Designing a Minibinder for a Hemerythrin Domain-Containing Protein

The starting design was a 64-residue minibinder with two helices, modelled against a largely helical hemerythrin domain-containing protein from Pseudonocardia parietis. All structures and changes in binding came from computation, not experiment.

Target sequence: MAQAPTGTAGDVVDELTRDHKEALETLAQVSRKSTTLLERRTLIDTVIGEVVRHSVAEEMYVYPVMRDRFDDGAEMVDHDADEHAQLERVMLELEKTDPGEGRFDELVGEMTEALRHHAEDEENEQFPRLRAHVDPDTLQKMREQVDRAKQIAPTRPHPDAPNSEVFHKLAGPGVGMIDRMRDRLSGRLGS

Starting binder: MTFEEKREIAKELGEEVKAEMFEEAKDELERLGDSEEAEFIRDSITFEAGLKRIFALRILEEMQ

A model of the two together, with the target as the first chain:
Amino acid sequence: MAQAPTGTAGDVVDELTRDHKEALETLAQVSRKSTTLLERRTLIDTVIGEVVRHSVAEEMYVYPVMRDRFDDGAEMVDHDADEHAQLERVMLELEKTDPGEGRFDELVGEMTEALRHHAEDEENEQFPRLRAHVDPDTLQKMREQVDRAKQIAPTRPHPDAPNSEVFHKLAGPGVGMIDRMRDRLSGRLGS
Amino acid sequence: MTFEEKREIAKELGEEVKAEMFEEAKDELERLGDSEEAEFIRDSITFEAGLKRIFALRILEEMQ
């Protein structure tokens, strides 16, 4: 009998590549005729959360290495940041769009193409360069860091989380953030 | 306000939140030194600040 599979071994490149594949598969599922309107909303909100976590992890663990180790790292990071901004714009509009409208289908297509383009840039050029400039043990540590970071959920305790007051604050809602946004908007609008 | 301007405000708020969380944690981080628990706390703060940036951007888009 085959043994139950263990978790996938690999480095940060393998992990991030898997993220791309899984997100694109979920987006394809949103477009299937058998997918109900409620399922379309649930799936798109789920994949938006996954892409947000993926993108933040890239900004945190991948971009600094690219900026430091690639001769053109600053320009490459700026390009990737623009791709993240484009994805953010489409995803935020998708959050506000009724899954029964034609605009929803257009936005799913836009998100799919933006994500595919982003994945191709990374997988075909940037990730091979990362493996060329970073030793295997460091790439493995980066995967572990990304895994831990992506498992942080504001609504539930992390099993390995310290029981400090700071960590409980991290898990709670951002209560003062709306007031701070209003203050910033008032100052910028000349109040 | 343009999306790019809102995104910049969200970045500023995320950095402020990150600084506040590090200040709150500073005594704990000094106690833990270079331990794996300290590394986890620093990474958690940094990642949560990134998520808070996206949350801020979401709210700014709704307030338009």

On the binder's first helix, Phe3 lay against target Glu88, Arg89 and Leu92, while Glu12, Glu16 and Glu20 paired with a row of target arginines (Arg180, Arg184 and Arg188). On its second helix, Phe47 nestled among target Arg53, Val56, Ala57, Met60, Ala149 and Ile152. Binder Asp43, Arg53 and Arg58 each formed salt bridges. This design served as the first lead.

Step 1. F40Q, S44G and T46I were predicted to be tolerated, with no real change in rank. Binder Gln40 kept the phenylalanine's contact with target Arg148 but gave up Ala161, Pro162 and Phe167. Gly44 only grazed target Phe167, and Ile46 met target Met60 as threonine had. The lost contacts seemed dispensable, and the starting design remained the current lead.

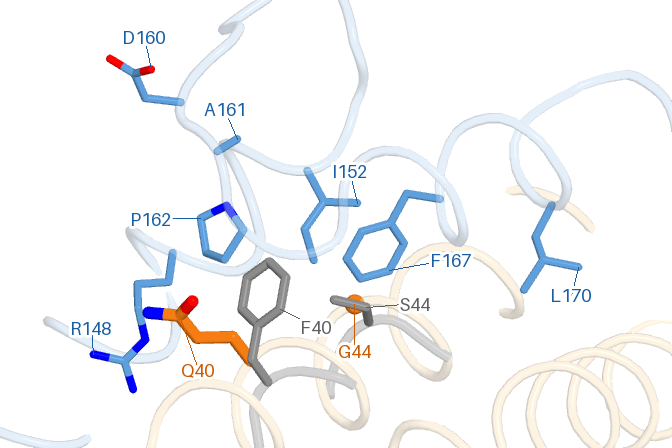
F40Q and S44G near target Arg148, Pro162 and Phe167, with old side chains in gray, new ones in orange and target residues in blue. Each close-up shows one of several predicted models, with close polar atoms joined by dashes; the text counts only contacts that most of the models share.

Step 2. S44T with R53F ranked far lower. Binder Ser44 had touched target Phe167, and binder Arg53 had paired with target Glu59 and Glu88. Phenylalanine cannot form those salt bridges, a plausible cost, but the variant had no reliable pose in which to check this.

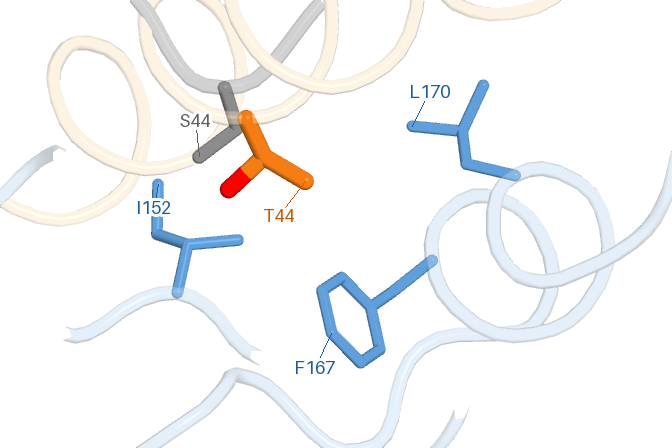
S44T beside target Ile152, Phe167 and Leu170.

Step 3. The variant with F47H, E48Q and I54F was predicted to bind more weakly. Of the target residues around binder Phe47, histidine retained only Val56 and Ala149, adding a hydrogen bond to the latter's backbone. Binder Gln48 stayed peripheral, and Phe54 gained target Leu92. The smaller, more polar ring at position 47 was the likeliest liability.

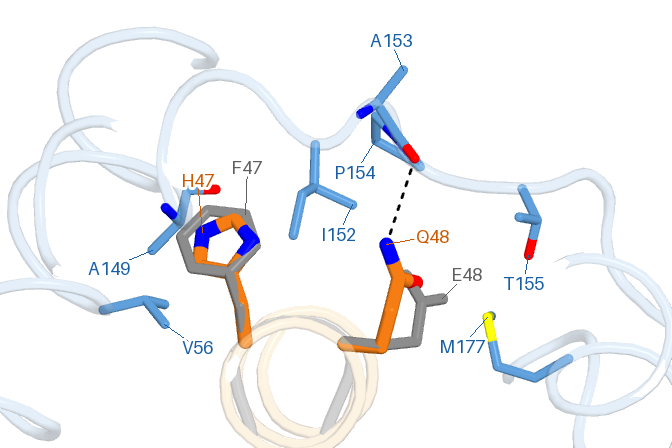
F47H and E48Q near target Val56, Ala149 and Ile152, with the old binder laid onto the new pose.

Step 4. E16D, R53Y and E61M together underperformed in silico. Binder Asp16 preserved the salt bridge to target Arg184, and Met61, like the glutamate, only brushed target Leu92 and Lys96. Binder Tyr53 hydrogen-bonded to target Glu88, but both of the arginine's salt bridges were gone, suggesting that this acidic patch preferred a charged partner.

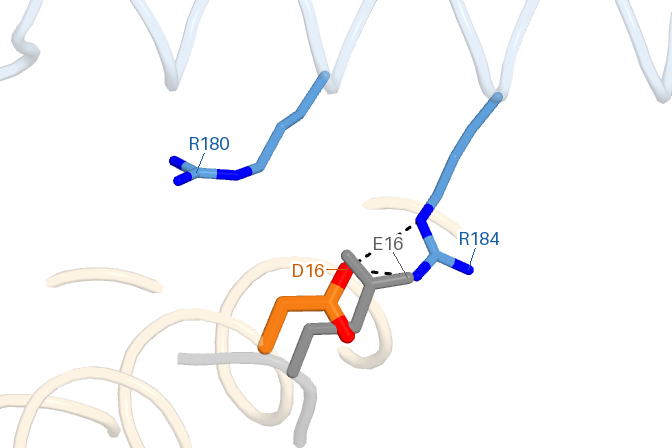
E16D with target Arg180 and Arg184.

Step 5. I41V and E61R were predicted to be advantageous. Binder position 41 had no lasting target contact before or after. At position 61, arginine turned a glancing contact into packing against target Leu92 and Lys96, a hydrogen bond to the Leu92 backbone and a salt bridge with Glu95. A long, positive side chain suits that acidic neighbor and probably drove the gain. Both replacements entered the current lead.

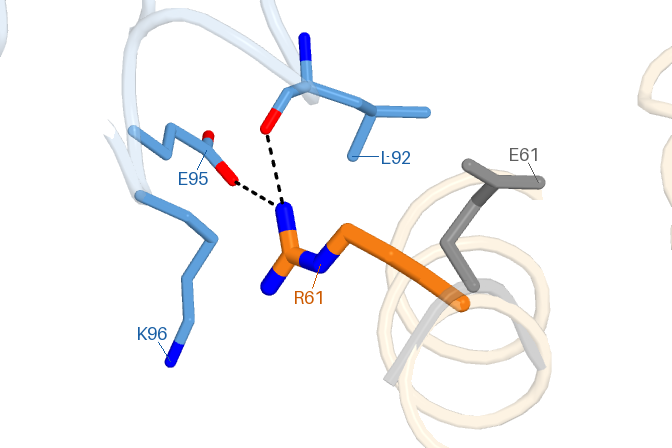
E61R with target Leu92, Glu95 and Lys96.

Step 6. Combining M21Q, F40A and S44N was computed to be highly unfavorable. Binder Met21 had rested on target Leu170, Phe40 on Arg148 and Pro162, and Ser44 on Phe167. No dependable pose emerged, so the cause was unclear, although step 1 had shown that phenylalanine itself was not required at position 40.

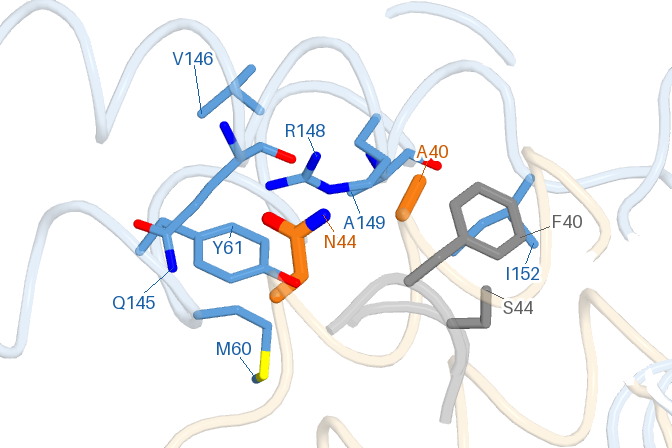
S44N and F40A near target Tyr61, Arg148 and Ile152, with the variant laid onto the earlier design's pose.

Step 7. F3W, E48Q and R58Q were predicted to be severely damaging. Binder Trp3 touched the same residues as phenylalanine, and Gln48 settled against target Ile152. Binder Gln58 kept target Leu92 and reached Phe167, but lacked the arginine's salt bridge to Glu95. That missing charge pair offered the clearest explanation, though the bulkier tryptophan may have contributed.

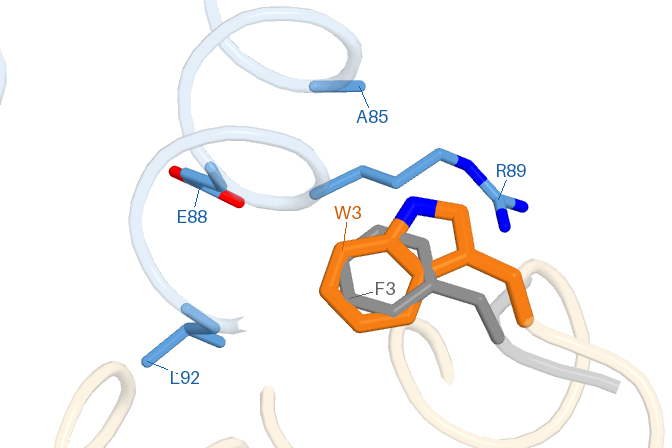
F3W against target Ala85, Glu88, Arg89 and Leu92.

Step 8. With I9L, I54Y and I59E, the design outperformed the current lead in silico. Binder Ile54 had touched target Val52 and Glu88; tyrosine also reached Leu92, Glu95 and Phe167, and hydrogen-bonded to Glu95. Its ring and hydroxyl appeared well matched to this partly nonpolar, partly acidic surface. Binder Leu9 kept target Arg184 but left Arg188, while Glu59 kept target Met181 and exchanged Ile178 for Pro173. Binder Arg53 lost its bridge to target Glu59. The credit could not be divided, and all three replacements were carried forward.

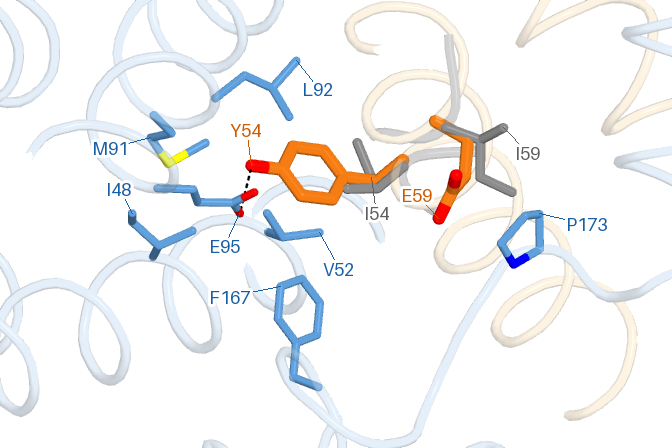
I54Y and I59E among target Val52, Leu92, Glu95, Phe167 and Pro173.

Step 9. The pair E37D and K52G ranked lower. Binder Asp37 gained a contact with target Pro162. Binder Lys52 had only skimmed target Gly172 through Gly174 and Met177, yet the variant shifted its pose, and binder Leu9 and Glu12 lost target Arg184. Glycine may have loosened the helix, since the lysine's own contacts explained little.

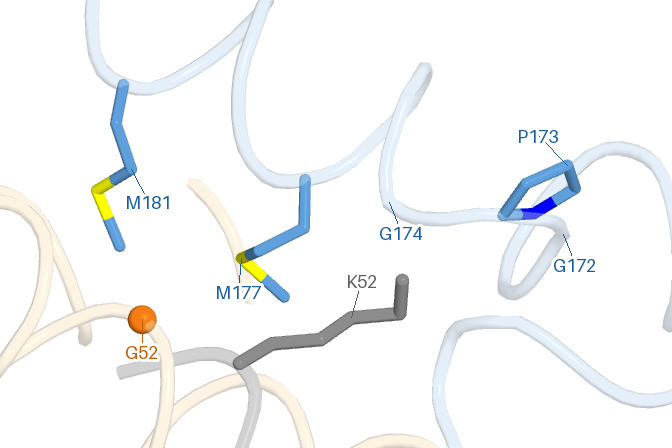
K52G near target Gly172, Pro173, Gly174 and Met177.

Step 10. K52N, R58L and L60M yielded a design predicted to bind much more weakly. Binder Leu58 still touched target Leu92 but could form neither the salt bridge to Glu95 nor the hydrogen bond to the Phe167 backbone, a likely cost. Binder Asn52 met target Met177, and Met60 moved from target Met181 to Leu185 and Leu189. The pose shifted, again pulling binder Leu9 and Glu12 from target Arg184.

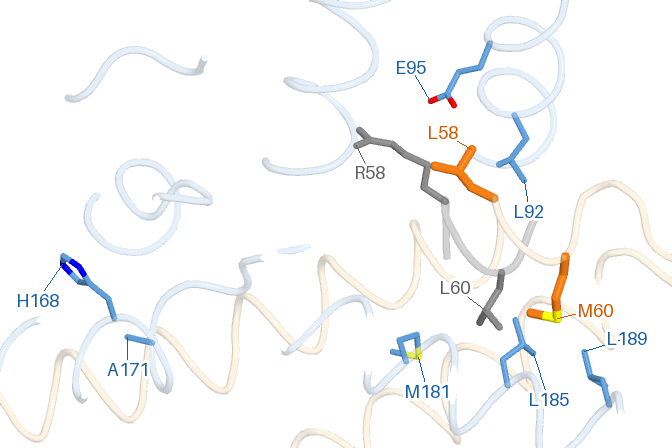
R58L and L60M with target Leu92, Glu95, Met181 and Leu185.

Step 11. G14A, E48N and M63L were computed to be roughly neutral. Binder Ala14 grazed target Met177 as glycine had, and Leu63 took over the methionine's contact with target Leu185. Binder Asn48 traded a faint touch on target Pro154 for packing on Leu170. These positions apparently had some latitude, but the current lead was retained.

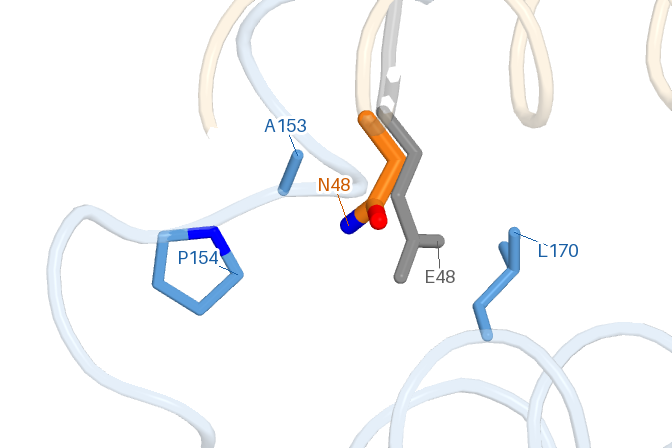
E48N near target Ala153, Pro154 and Leu170.

Step 12. D43A plus G50I underperformed badly in silico. Binder Asp43 had hydrogen-bonded to target Tyr61, paired with Arg148 and packed against Met60; alanine lost both polar bonds and hardly reached the surface. Binder Ile50 pressed on target Val56, which glycine had only grazed. Either the lost carboxylate or crowding at position 50 could have been responsible.

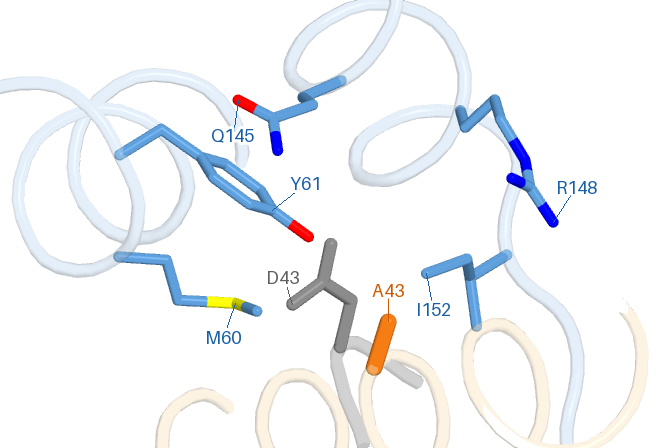
D43A with target Met60, Tyr61 and Arg148.

Step 13. M1E, F47Y and G50A were computed to be strongly unfavorable. Binder Tyr47 hydrogen-bonded to the backbone of target Arg53 but lost Ala57, Met60 and Ile152, so the hydroxyl seemed to spoil the ring's fit. Binder Ala50 touched target Met60 and may have competed for room. Binder Glu1 gave up only faint contacts with target Leu185 and Arg188.

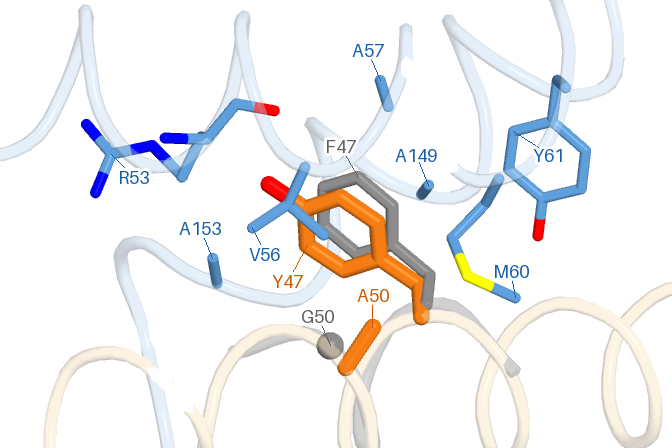
F47Y and G50A among target Arg53, Val56, Ala57, Met60 and Ala149.

Step 14. A variant carrying E20Q, F47H and M63S ranked far below the current lead. Binder Gln20 lost the salt bridge to target Arg180, and Ser63 lost target Leu185. Binder His47 bonded to the backbones of target Arg53 and Ala149 but left Met60 and Ile152, and the pose moved. As in steps 3 and 13, new hydrogen bonds did not appear to repay lost nonpolar packing.

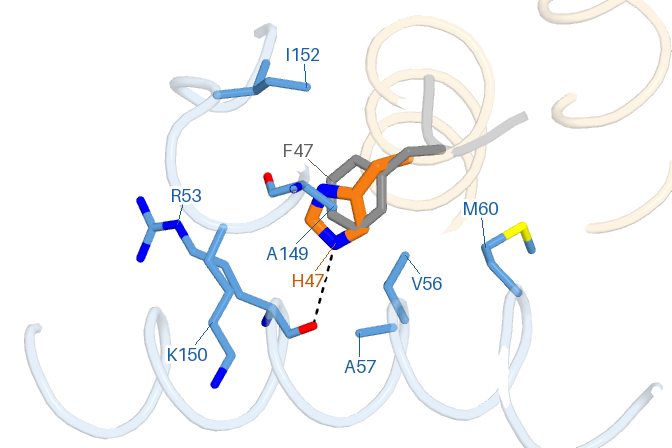
F47H among target Arg53, Val56, Met60, Ala149 and Ile152.

Step 15. V17L, R53K and R58E were predicted to be very damaging. Binder Glu58 placed a negative charge beside target Glu95, probably turning the arginine's attraction into repulsion. Binder Leu17 lost the valine's contact with target Met177. Binder Lys53 paired with both target Glu59 and Glu88, making it a less likely culprit.

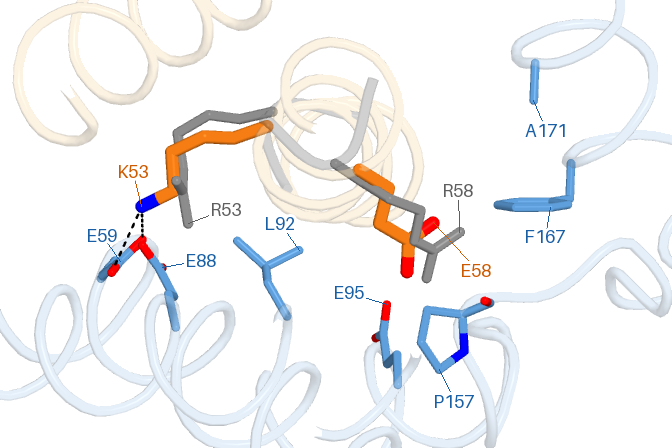
R58E and R53K with target Glu59, Glu88, Leu92 and Glu95.

Step 16. F3H, F40M and Y54V sent the design far lower in the ranking. No trustworthy pose was found. Binder Phe3 and Tyr54 had both covered target Glu88 and Leu92, and Phe40 had rested on Arg148. Shrinking the first two side chains may have undermined their shared patch, and valine could not supply the tyrosine's hydrogen bond to target Glu95.

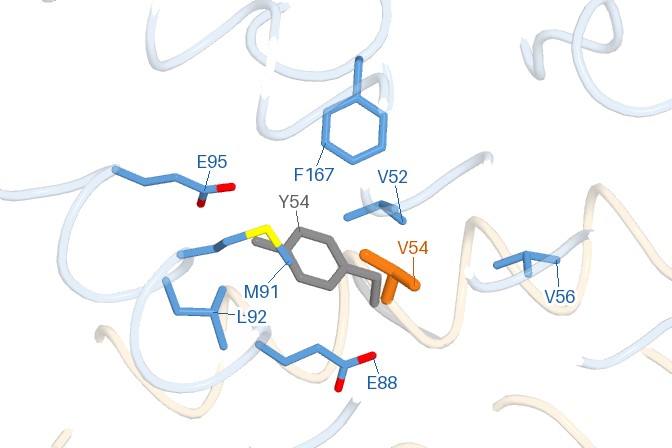
Y54V near target Val52, Leu92, Glu95 and Phe167, with the variant laid onto the earlier design's pose.

Step 17. With R58D and M63W, binding was predicted to be much weaker. Binder Trp63 extended the methionine's contact with target Leu185 to Ser186 and Leu189. Binder Asp58, however, lost the arginine's salt bridge and backbone hydrogen bond and set a like charge near target Glu95. Every variant lacking Arg58 had ranked far lower, implicating that residue, although it was never changed alone.

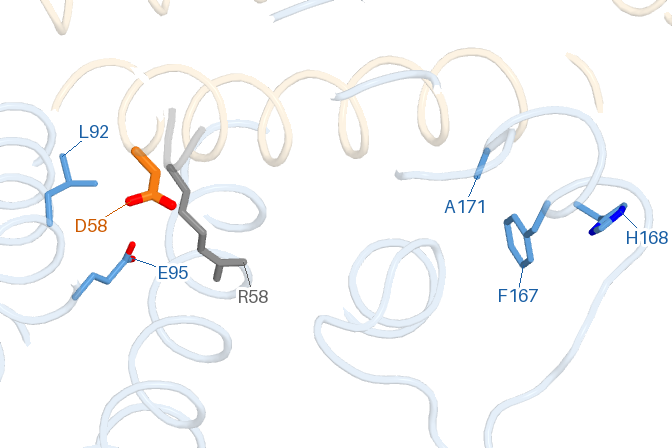
R58D with target Leu92, Glu95 and Phe167.

Step 18. F3Q and E12D were computed to be markedly unfavorable. Glutamine removed the ring that had lain on target Glu88, Arg89 and Leu92, while aspartate shortened the binder side chain paired with target Arg184. Without a credible pose the cause stayed uncertain, but tryptophan, histidine and glutamine at binder position 3 had each accompanied a large drop.

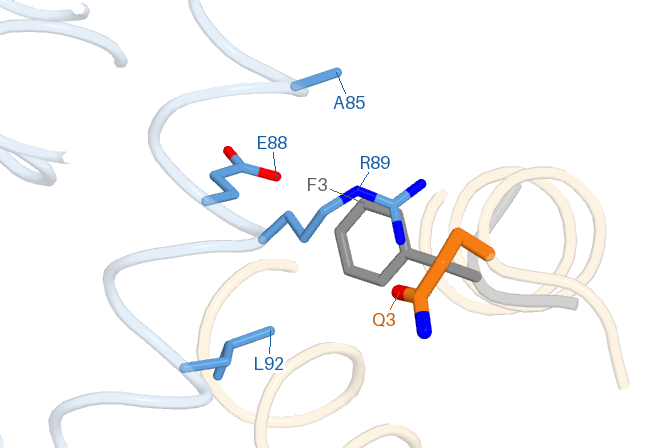
F3Q near target Glu88, Arg89 and Leu92, with the variant laid onto the earlier design's pose.

The best design was the lead from step 8, carrying I9L, I41V, I54Y, I59E and E61R. It ranked far higher than the start, and its interface was predicted with confidence.

Final binder: MTFEEKRELAKELGEEVKAEMFEEAKDELERLGDSEEAEFVRDSITFEAGLKRYFALRELREMQ

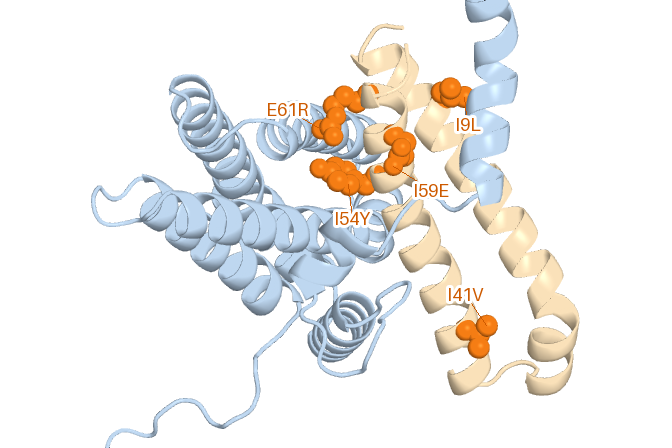
The final complex, with the target in pale blue, the binder in pale orange and side chains that differ from the start as orange spheres.

Because replacements were always made in groups, the preferences of single positions remained inferences. The predictions favored surrounding target Glu95 and Leu92 with binder Arg58, Arg61 and Tyr54, which combined positive charge, hydrogen bonding and packing. They favored phenylalanine at binder position 47, by target Val56, Met60 and Ala149, and at position 3, over target Glu88, Arg89 and Leu92. They also favored keeping a positive side chain at binder position 53 for target Glu88, Asp43 for target Tyr61 and Arg148, and the first helix's glutamates for target Arg180 and Arg184.

The changes to avoid, according to the predictions, were neutral or acidic side chains at binder position 58, polar rings at 47, and probably anything larger than glycine at 50 or the loss of lysine at 52. Binder positions 14, 40, 46, 48 and 63 each accepted at least one alternative.